Side-chain swaps in a nanobody against an acyl carrier protein

The target, an acyl carrier protein from Flavobacteriaceae: MDTLKILDTIKDGLLDSIPNIAKEQIQLEAHLKNDLGIDSLSSMFFLTYLEDHIHGFEVNADTIEARHFNTLQTIYDYVLSELKVNTSVSVH

The starting binder, a nanobody: DVQLVESGGGLVQPGGSLRLSCAASGRPLSTGITGWFRQAPGKEREFVVAISSTGITGDAVSLEGRFTISRDNAKNTVYLQINSLRPEDTAVYYCASIVKLYRRGDGVDYRVDYWGQGTLVTVSS

The site is largely helical, taking in target S17, S40 to F45, L47, T48, E51, D52, A66 and F69, with loop residues P19, E58, V59, A61, I64 and E65. Numbering is sequential along each chain and follows no antibody scheme. All structures and outcomes here are computed, and none has been confirmed by experiment. Each step is compared with the parent, the best design so far.

What does R to Y at binder position 103 do? This CDR3 arginine hydrogen-bonds to the target's S17 backbone and lies against S17, P19 and F45.

Result: The variant scores below the parent and has no reliable placement. A stiff ring probably cannot reach the backbone as arginine does.

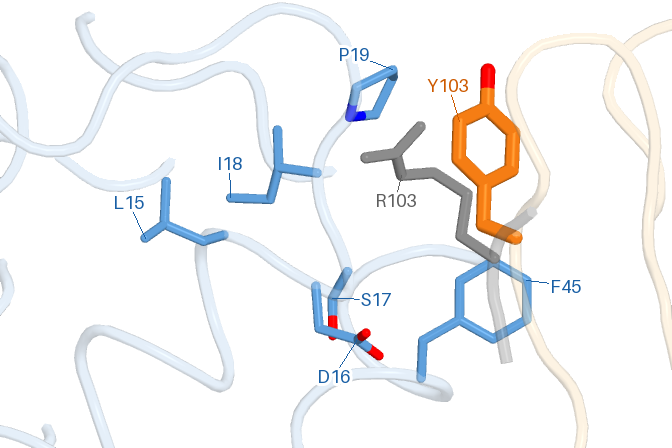
R to Y at position 103, overlaid on the parent's pose near target S17, P19 and F45, with the old side chain gray, the new orange and target residues blue. Each close-up shows one of several predicted models, with close polar atoms joined by dashes; the discussion ignores those that don't recur across predictions.

How do T to K at position 54 and I to L at position 56 fare? In CDR2, T54 rests on target A61, while I56 grazes target M44 and L47.

Result: The pair is predicted to be harmless but is not kept. K54 forms a salt bridge with target E58 and touches V59, L56 meets target L47, and binder D59 hydrogen-bonds to target S40, all without net gain.

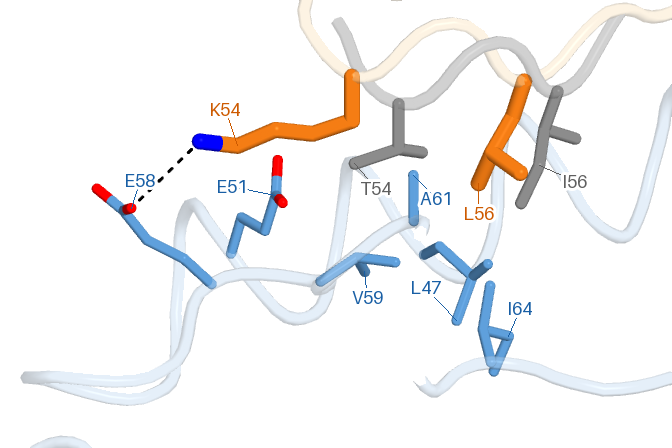
T to K at position 54 and I to L at position 56, with target L47, E58, V59 and A61.

What about A to F at position 50 with T to R at position 57? Both CDR2 residues brush target M44, and T57 also skims S40.

Result: The variant scores level with the parent, which stays. F50 covers target S40, L41 and M44, and the R57 backbone hydrogen-bonds to S40, so there seems to be room for larger residues.

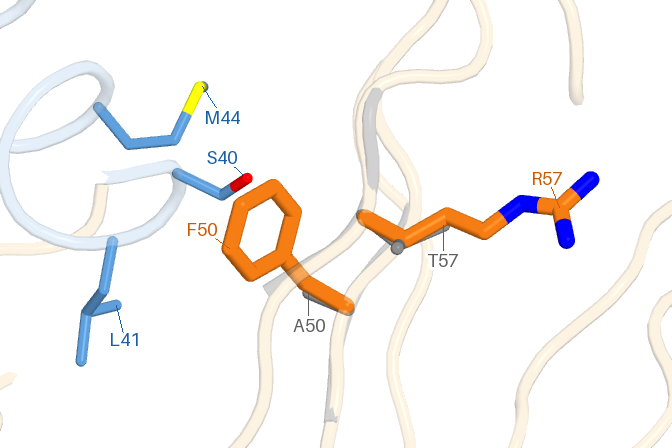
A to F at position 50 and T to R at position 57, the old binder overlaid on the new pose, with target S40, L41 and M44.

Suppose A to F at position 50 comes with R to K at position 103? A50 grazes target M44, and R103 bonds to the target's S17 backbone.

Result: By the model, this variant is less likely to bind, and its pose is uncertain. Since F50 was tolerated in another pairing, suspicion falls on lysine, which keeps the charge but lacks arginine's flat hydrogen-bonding tip.

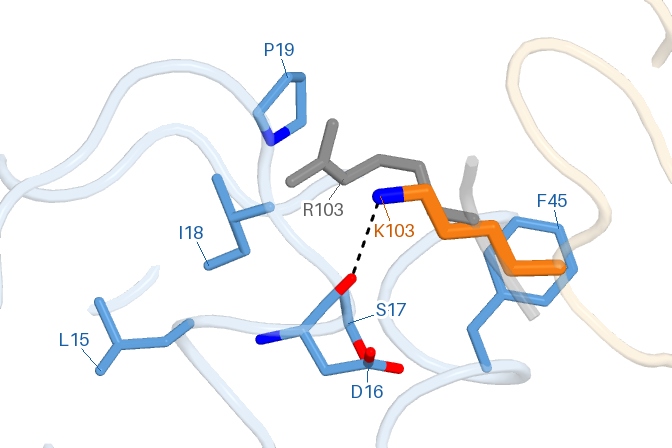
R to K at position 103, with target S17, P19 and F45.

What follows from G to F at position 55? This CDR2 glycine makes no lasting contact with the target.

Result: The swap is expected to enhance affinity and is carried forward. The pose shifts and F55 settles against target S43 and F69, plausibly covering exposed nonpolar surface.

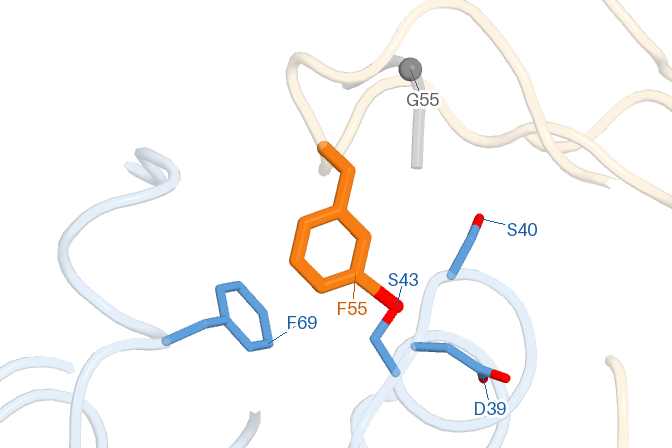
G to F at position 55, the old binder overlaid on the new pose, with target S43 and F69.

And L to D at position 101 with R to G at position 103? L101 lies on target M44 and F45, its backbone bonded to T48. R103 now bonds to the target's D16 backbone and touches F45.

Result: The pair is predicted to be very harmful, leaving no dependable pose. Both swaps remove side chains that cover target F45, a likely cause.

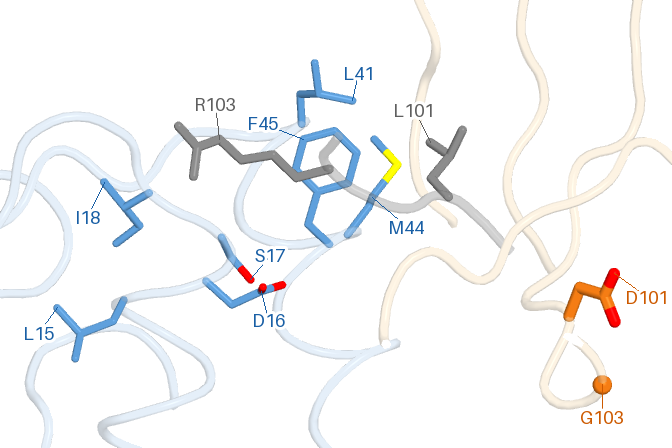
L to D at position 101 and R to G at position 103, overlaid on the parent's pose, with target D16, M44 and F45.

What comes of F to G at position 55 with I to N at position 98? F55 touches target S43 and F69, while I98 in CDR3 has no steady partner.

Result: The variant scores above the parent and replaces it. Neither new residue holds a contact, but the pose shifts: binder T54 reaches target F69, the T57 backbone bonds to S40, and Y102 bonds to D52, while R103 leaves D16. Only N98 now differs from the start, so it seems to help indirectly, perhaps through loop shape.

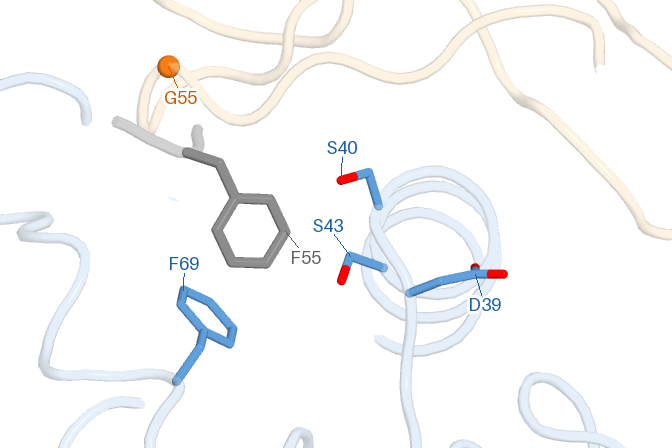
F to G at position 55, with target S43 and F69.

Next, what of G to V at position 58 with R to H at position 103? G58 skims target S40, L41 and M44. R103 bonds to target S42 and the S17 backbone, and lies on P19 and F45.

Result: Together they are expected to reduce affinity. V58 meets target L41 and M44, but binder F47 loses L41, and H103 retains only F45. Either loss could be responsible.

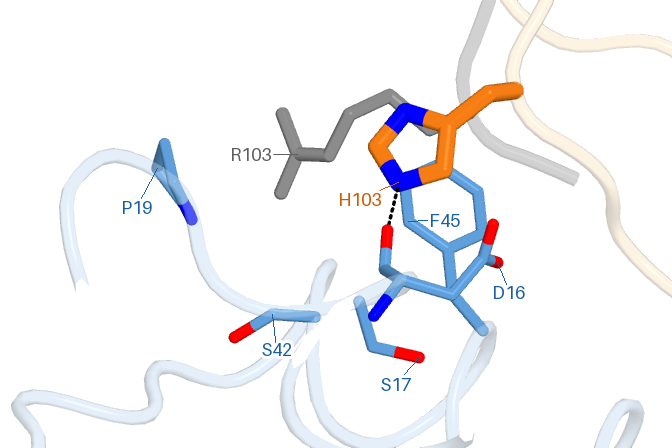
R to H at position 103, with target S17, P19, S42 and F45.

What happens with R to N at position 103 alone? The arginine's target partners are again S17, P19, S42 and F45.

Result: The swap is predicted to be harmless, though the parent stays. N103 bonds to the target's D16 backbone and still touches F45, while binder T54 loses F69. A backbone hydrogen bond may matter more here than positive charge.

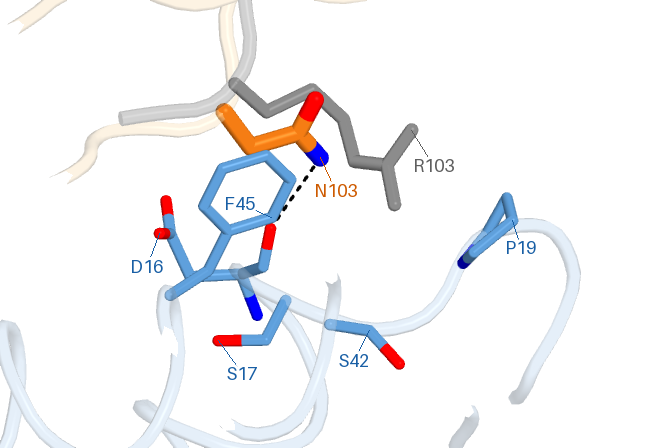
R to N at position 103, with target D16, S17 and F45.

How do S to L at position 52 and S to A at position 53 turn out? In CDR2, S52 touches target M44, and S53 brushes V59 and I64.

Result: The model finds this variant more likely to bind, and it becomes the parent. L52 stays on target M44, and A53 meets A61. Shedding hydroxyls probably suits this greasy surface, although neither swap can be credited alone.

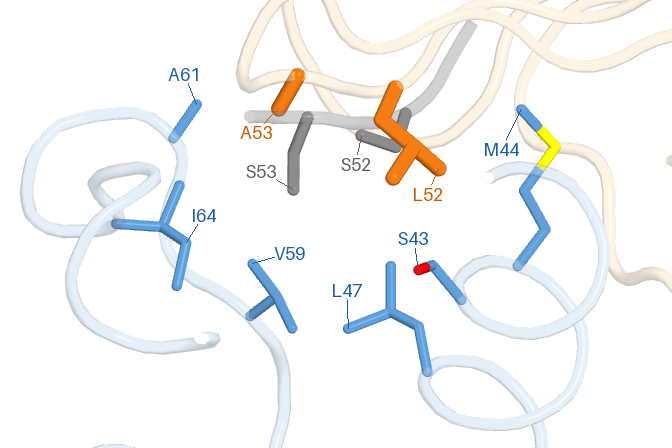
S to L at position 52 and S to A at position 53, with target M44, V59, A61 and I64.

What does L to D at position 101 do by itself? The leucine covers target M44 and F45, and its backbone bonds to T48.

Result: It scores far below the parent. In a different pose, D101 still touches target F45 but sits near D16. Lost hydrophobic packing and repulsion between acids are the likely costs.

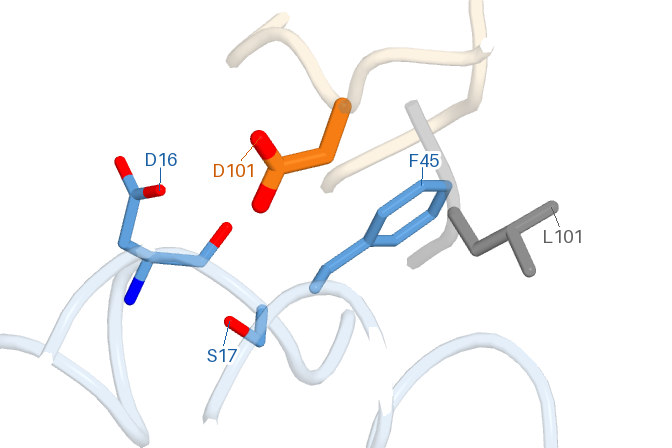
L to D at position 101, the old binder overlaid on the new pose, with target D16 and F45.

What about I to P at position 33 with T to D at position 54? I33 in CDR1 rests on target M44 and L47, and T54 on I64.

Result: The pair is predicted to be harmful. D54 keeps target I64, but P33 makes no steady contact. Both lost packing and the added charge may contribute.

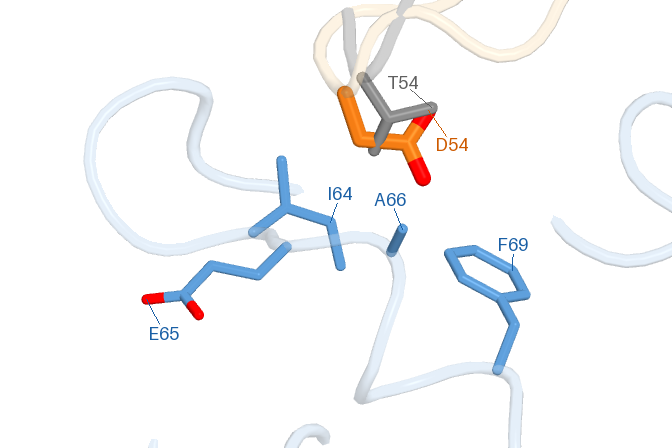
T to D at position 54, with target I64 and E65.

How does the model treat A to V at position 50 with A to L at position 53? A50 touches target M44, and A53 touches A61.

Result: A large reduction in affinity is expected. V50 keeps target M44, L53 moves to V59 and I64, and binder L52 gains L47, but I33 loses M44 and L47. The added bulk may push I33 away.

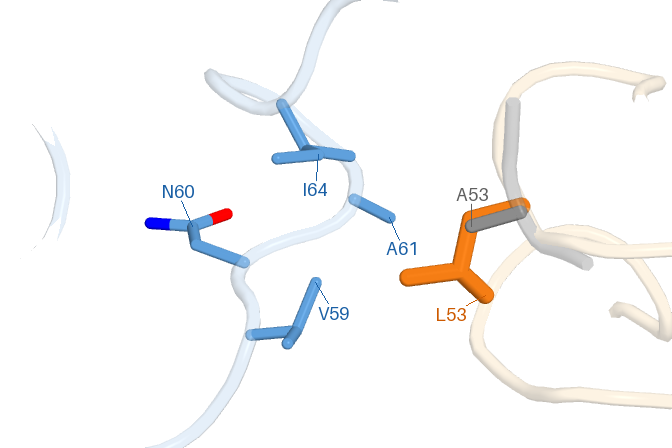
A to L at position 53, with target V59, A61 and I64.

And D to N at position 59 with Y to G at position 102? Binder D59 grazes target L41, while Y102 lies on T48 and bonds to D52.

Result: This variant scores below the parent. N59 still grazes target L41, G102 merely brushes F45, and binder I33 loses L47. The missing tyrosine contacts are the likelier cause.

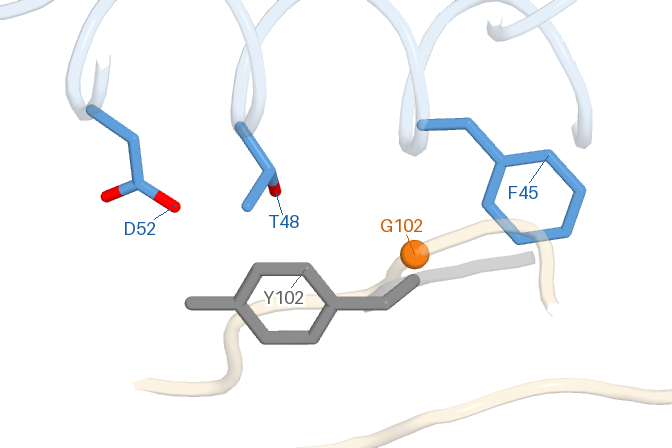
Y to G at position 102, with target F45, T48 and D52.

What follows from G to F at position 58 with Y to F at position 102? G58 skims target S40 and M44, and Y102 engages T48 and D52.

Result: Binding is much less likely by the model, which finds no trustworthy pose. F102 lacks the hydroxyl for target D52, and F58 may crowd the helix, but the effects cannot be separated.

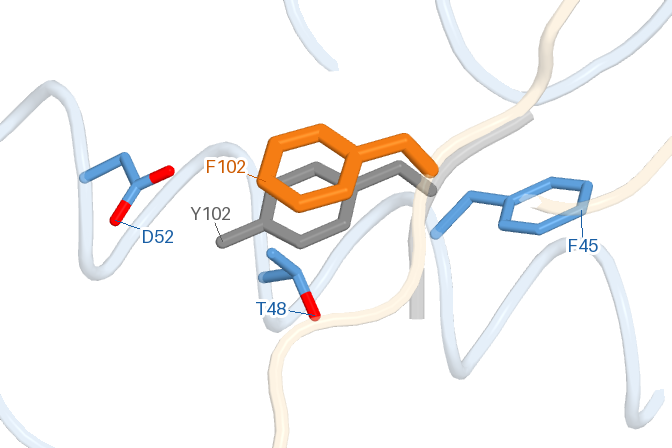
Y to F at position 102, with target F45, T48 and D52.

Suppose A to R at position 50 accompanies R to K at position 103? A50 touches target M44, and R103 engages S17, S42 and F45.

Result: The pair is predicted to be strongly harmful, with no settled pose. A charge against target M44 could be costly, as could lysine's different hydrogen bonding.

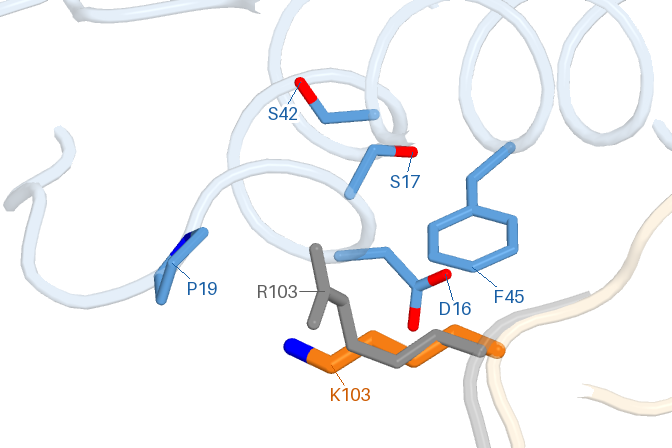
R to K at position 103, with target S17, S42 and F45.

What does T to D at position 54 do alone? The threonine rests on target I64.

Result: The swap is expected to reduce affinity. D54 still touches target I64, and binder L52 gains L47, so the contacts explain little. An acid may be unwelcome beside a nonpolar residue and the neighboring target E65.

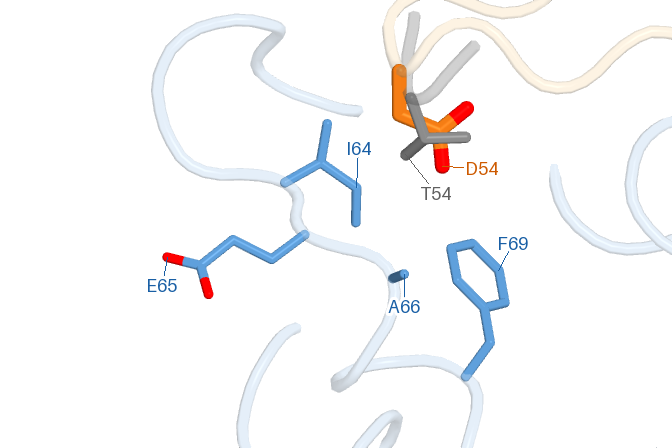
T to D at position 54, with target I64, E65, A66 and F69.

How do L to S at position 29 and G to F at position 55 fare? Neither L29, in CDR1, nor G55 holds a target contact.

Result: The pair is predicted to be helpful and is carried forward. S29 stays free, while F55 lies across target I64, E65, A66 and F69. Binder I56 gains F69 and L52 trades M44 for L47, while I33 loses L47 and A53 loses A61. The ring plausibly contributes, but is not isolated here.

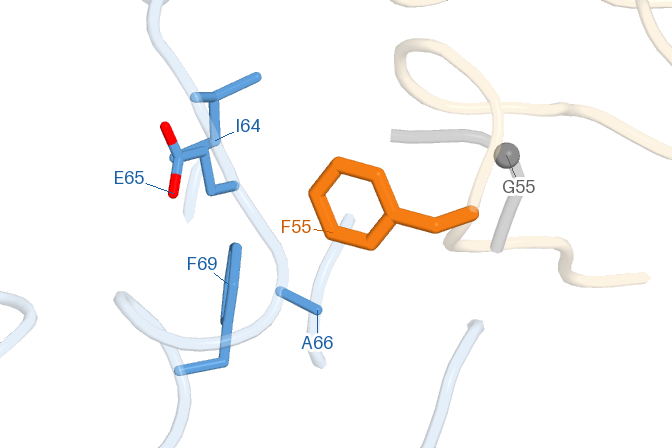
G to F at position 55, with target I64, E65, A66 and F69.

What comes of F to G at position 55 with I to L at position 56? F55 covers target I64, E65, A66 and F69, and I56 touches S40, S43 and F69.

Result: The variant scores about level, so the parent stays. G55 loses the ring's contacts and L56 keeps only target S40, but binder A53 regains A61 and T54 meets I64 and E65, perhaps compensating.

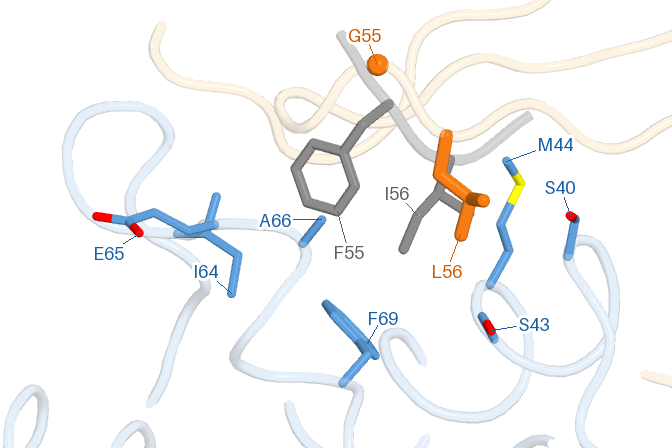
F to G at position 55 and I to L at position 56, with target S40, S43, I64 and F69.

The best design overall carries S29, L52, A53, F55 and N98, and scores far above the start, with a confidently predicted interface: DVQLVESGGGLVQPGGSLRLSCAASGRPSSTGITGWFRQAPGKEREFVVAILATFITGDAVSLEGRFTISRDNAKNTVYLQINSLRPEDTAVYYCASNVKLYRRGDGVDYRVDYWGQGTLVTVSS

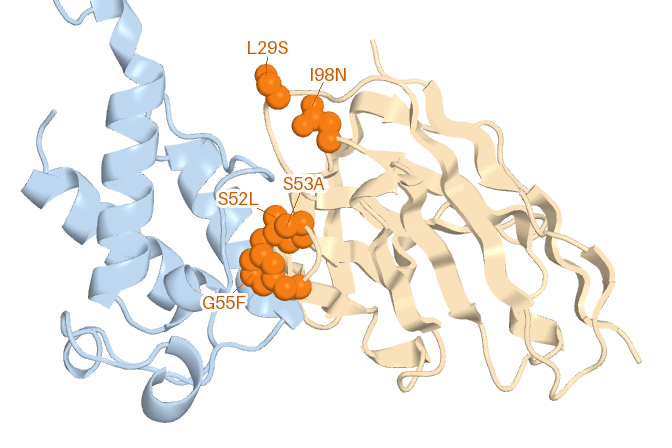
The whole final complex, target pale blue and binder pale orange, with side chains that differ from the start as orange spheres.

What does this target want? The predictions favor nonpolar cover for target L41, M44 and F45, supplied by binder I33, F47, A50, L101 and V108, with L101 best supported. Polar contacts surround that patch: binder K100 pairs with target E51, Y102 bonds to D52, and the T57 and L101 backbones bond to S40 and T48. Position 103 favors a side chain that touches target F45 and bonds to the backbone at D16 or S17, as arginine and asparagine do.

In CDR2, the predictions favor binder L52 with a small A53, and F55 and I56 toward target F69, though the ring appears dispensable in some settings. N98 seems to help without direct contact. They disfavor aspartate at binder positions 54 and 101 and tyrosine at 103. On the weaker evidence of paired swaps, they also argue against lysine or histidine at 103, losing I33 or Y102, enlarging G58, and enlarging A50 and A53 together.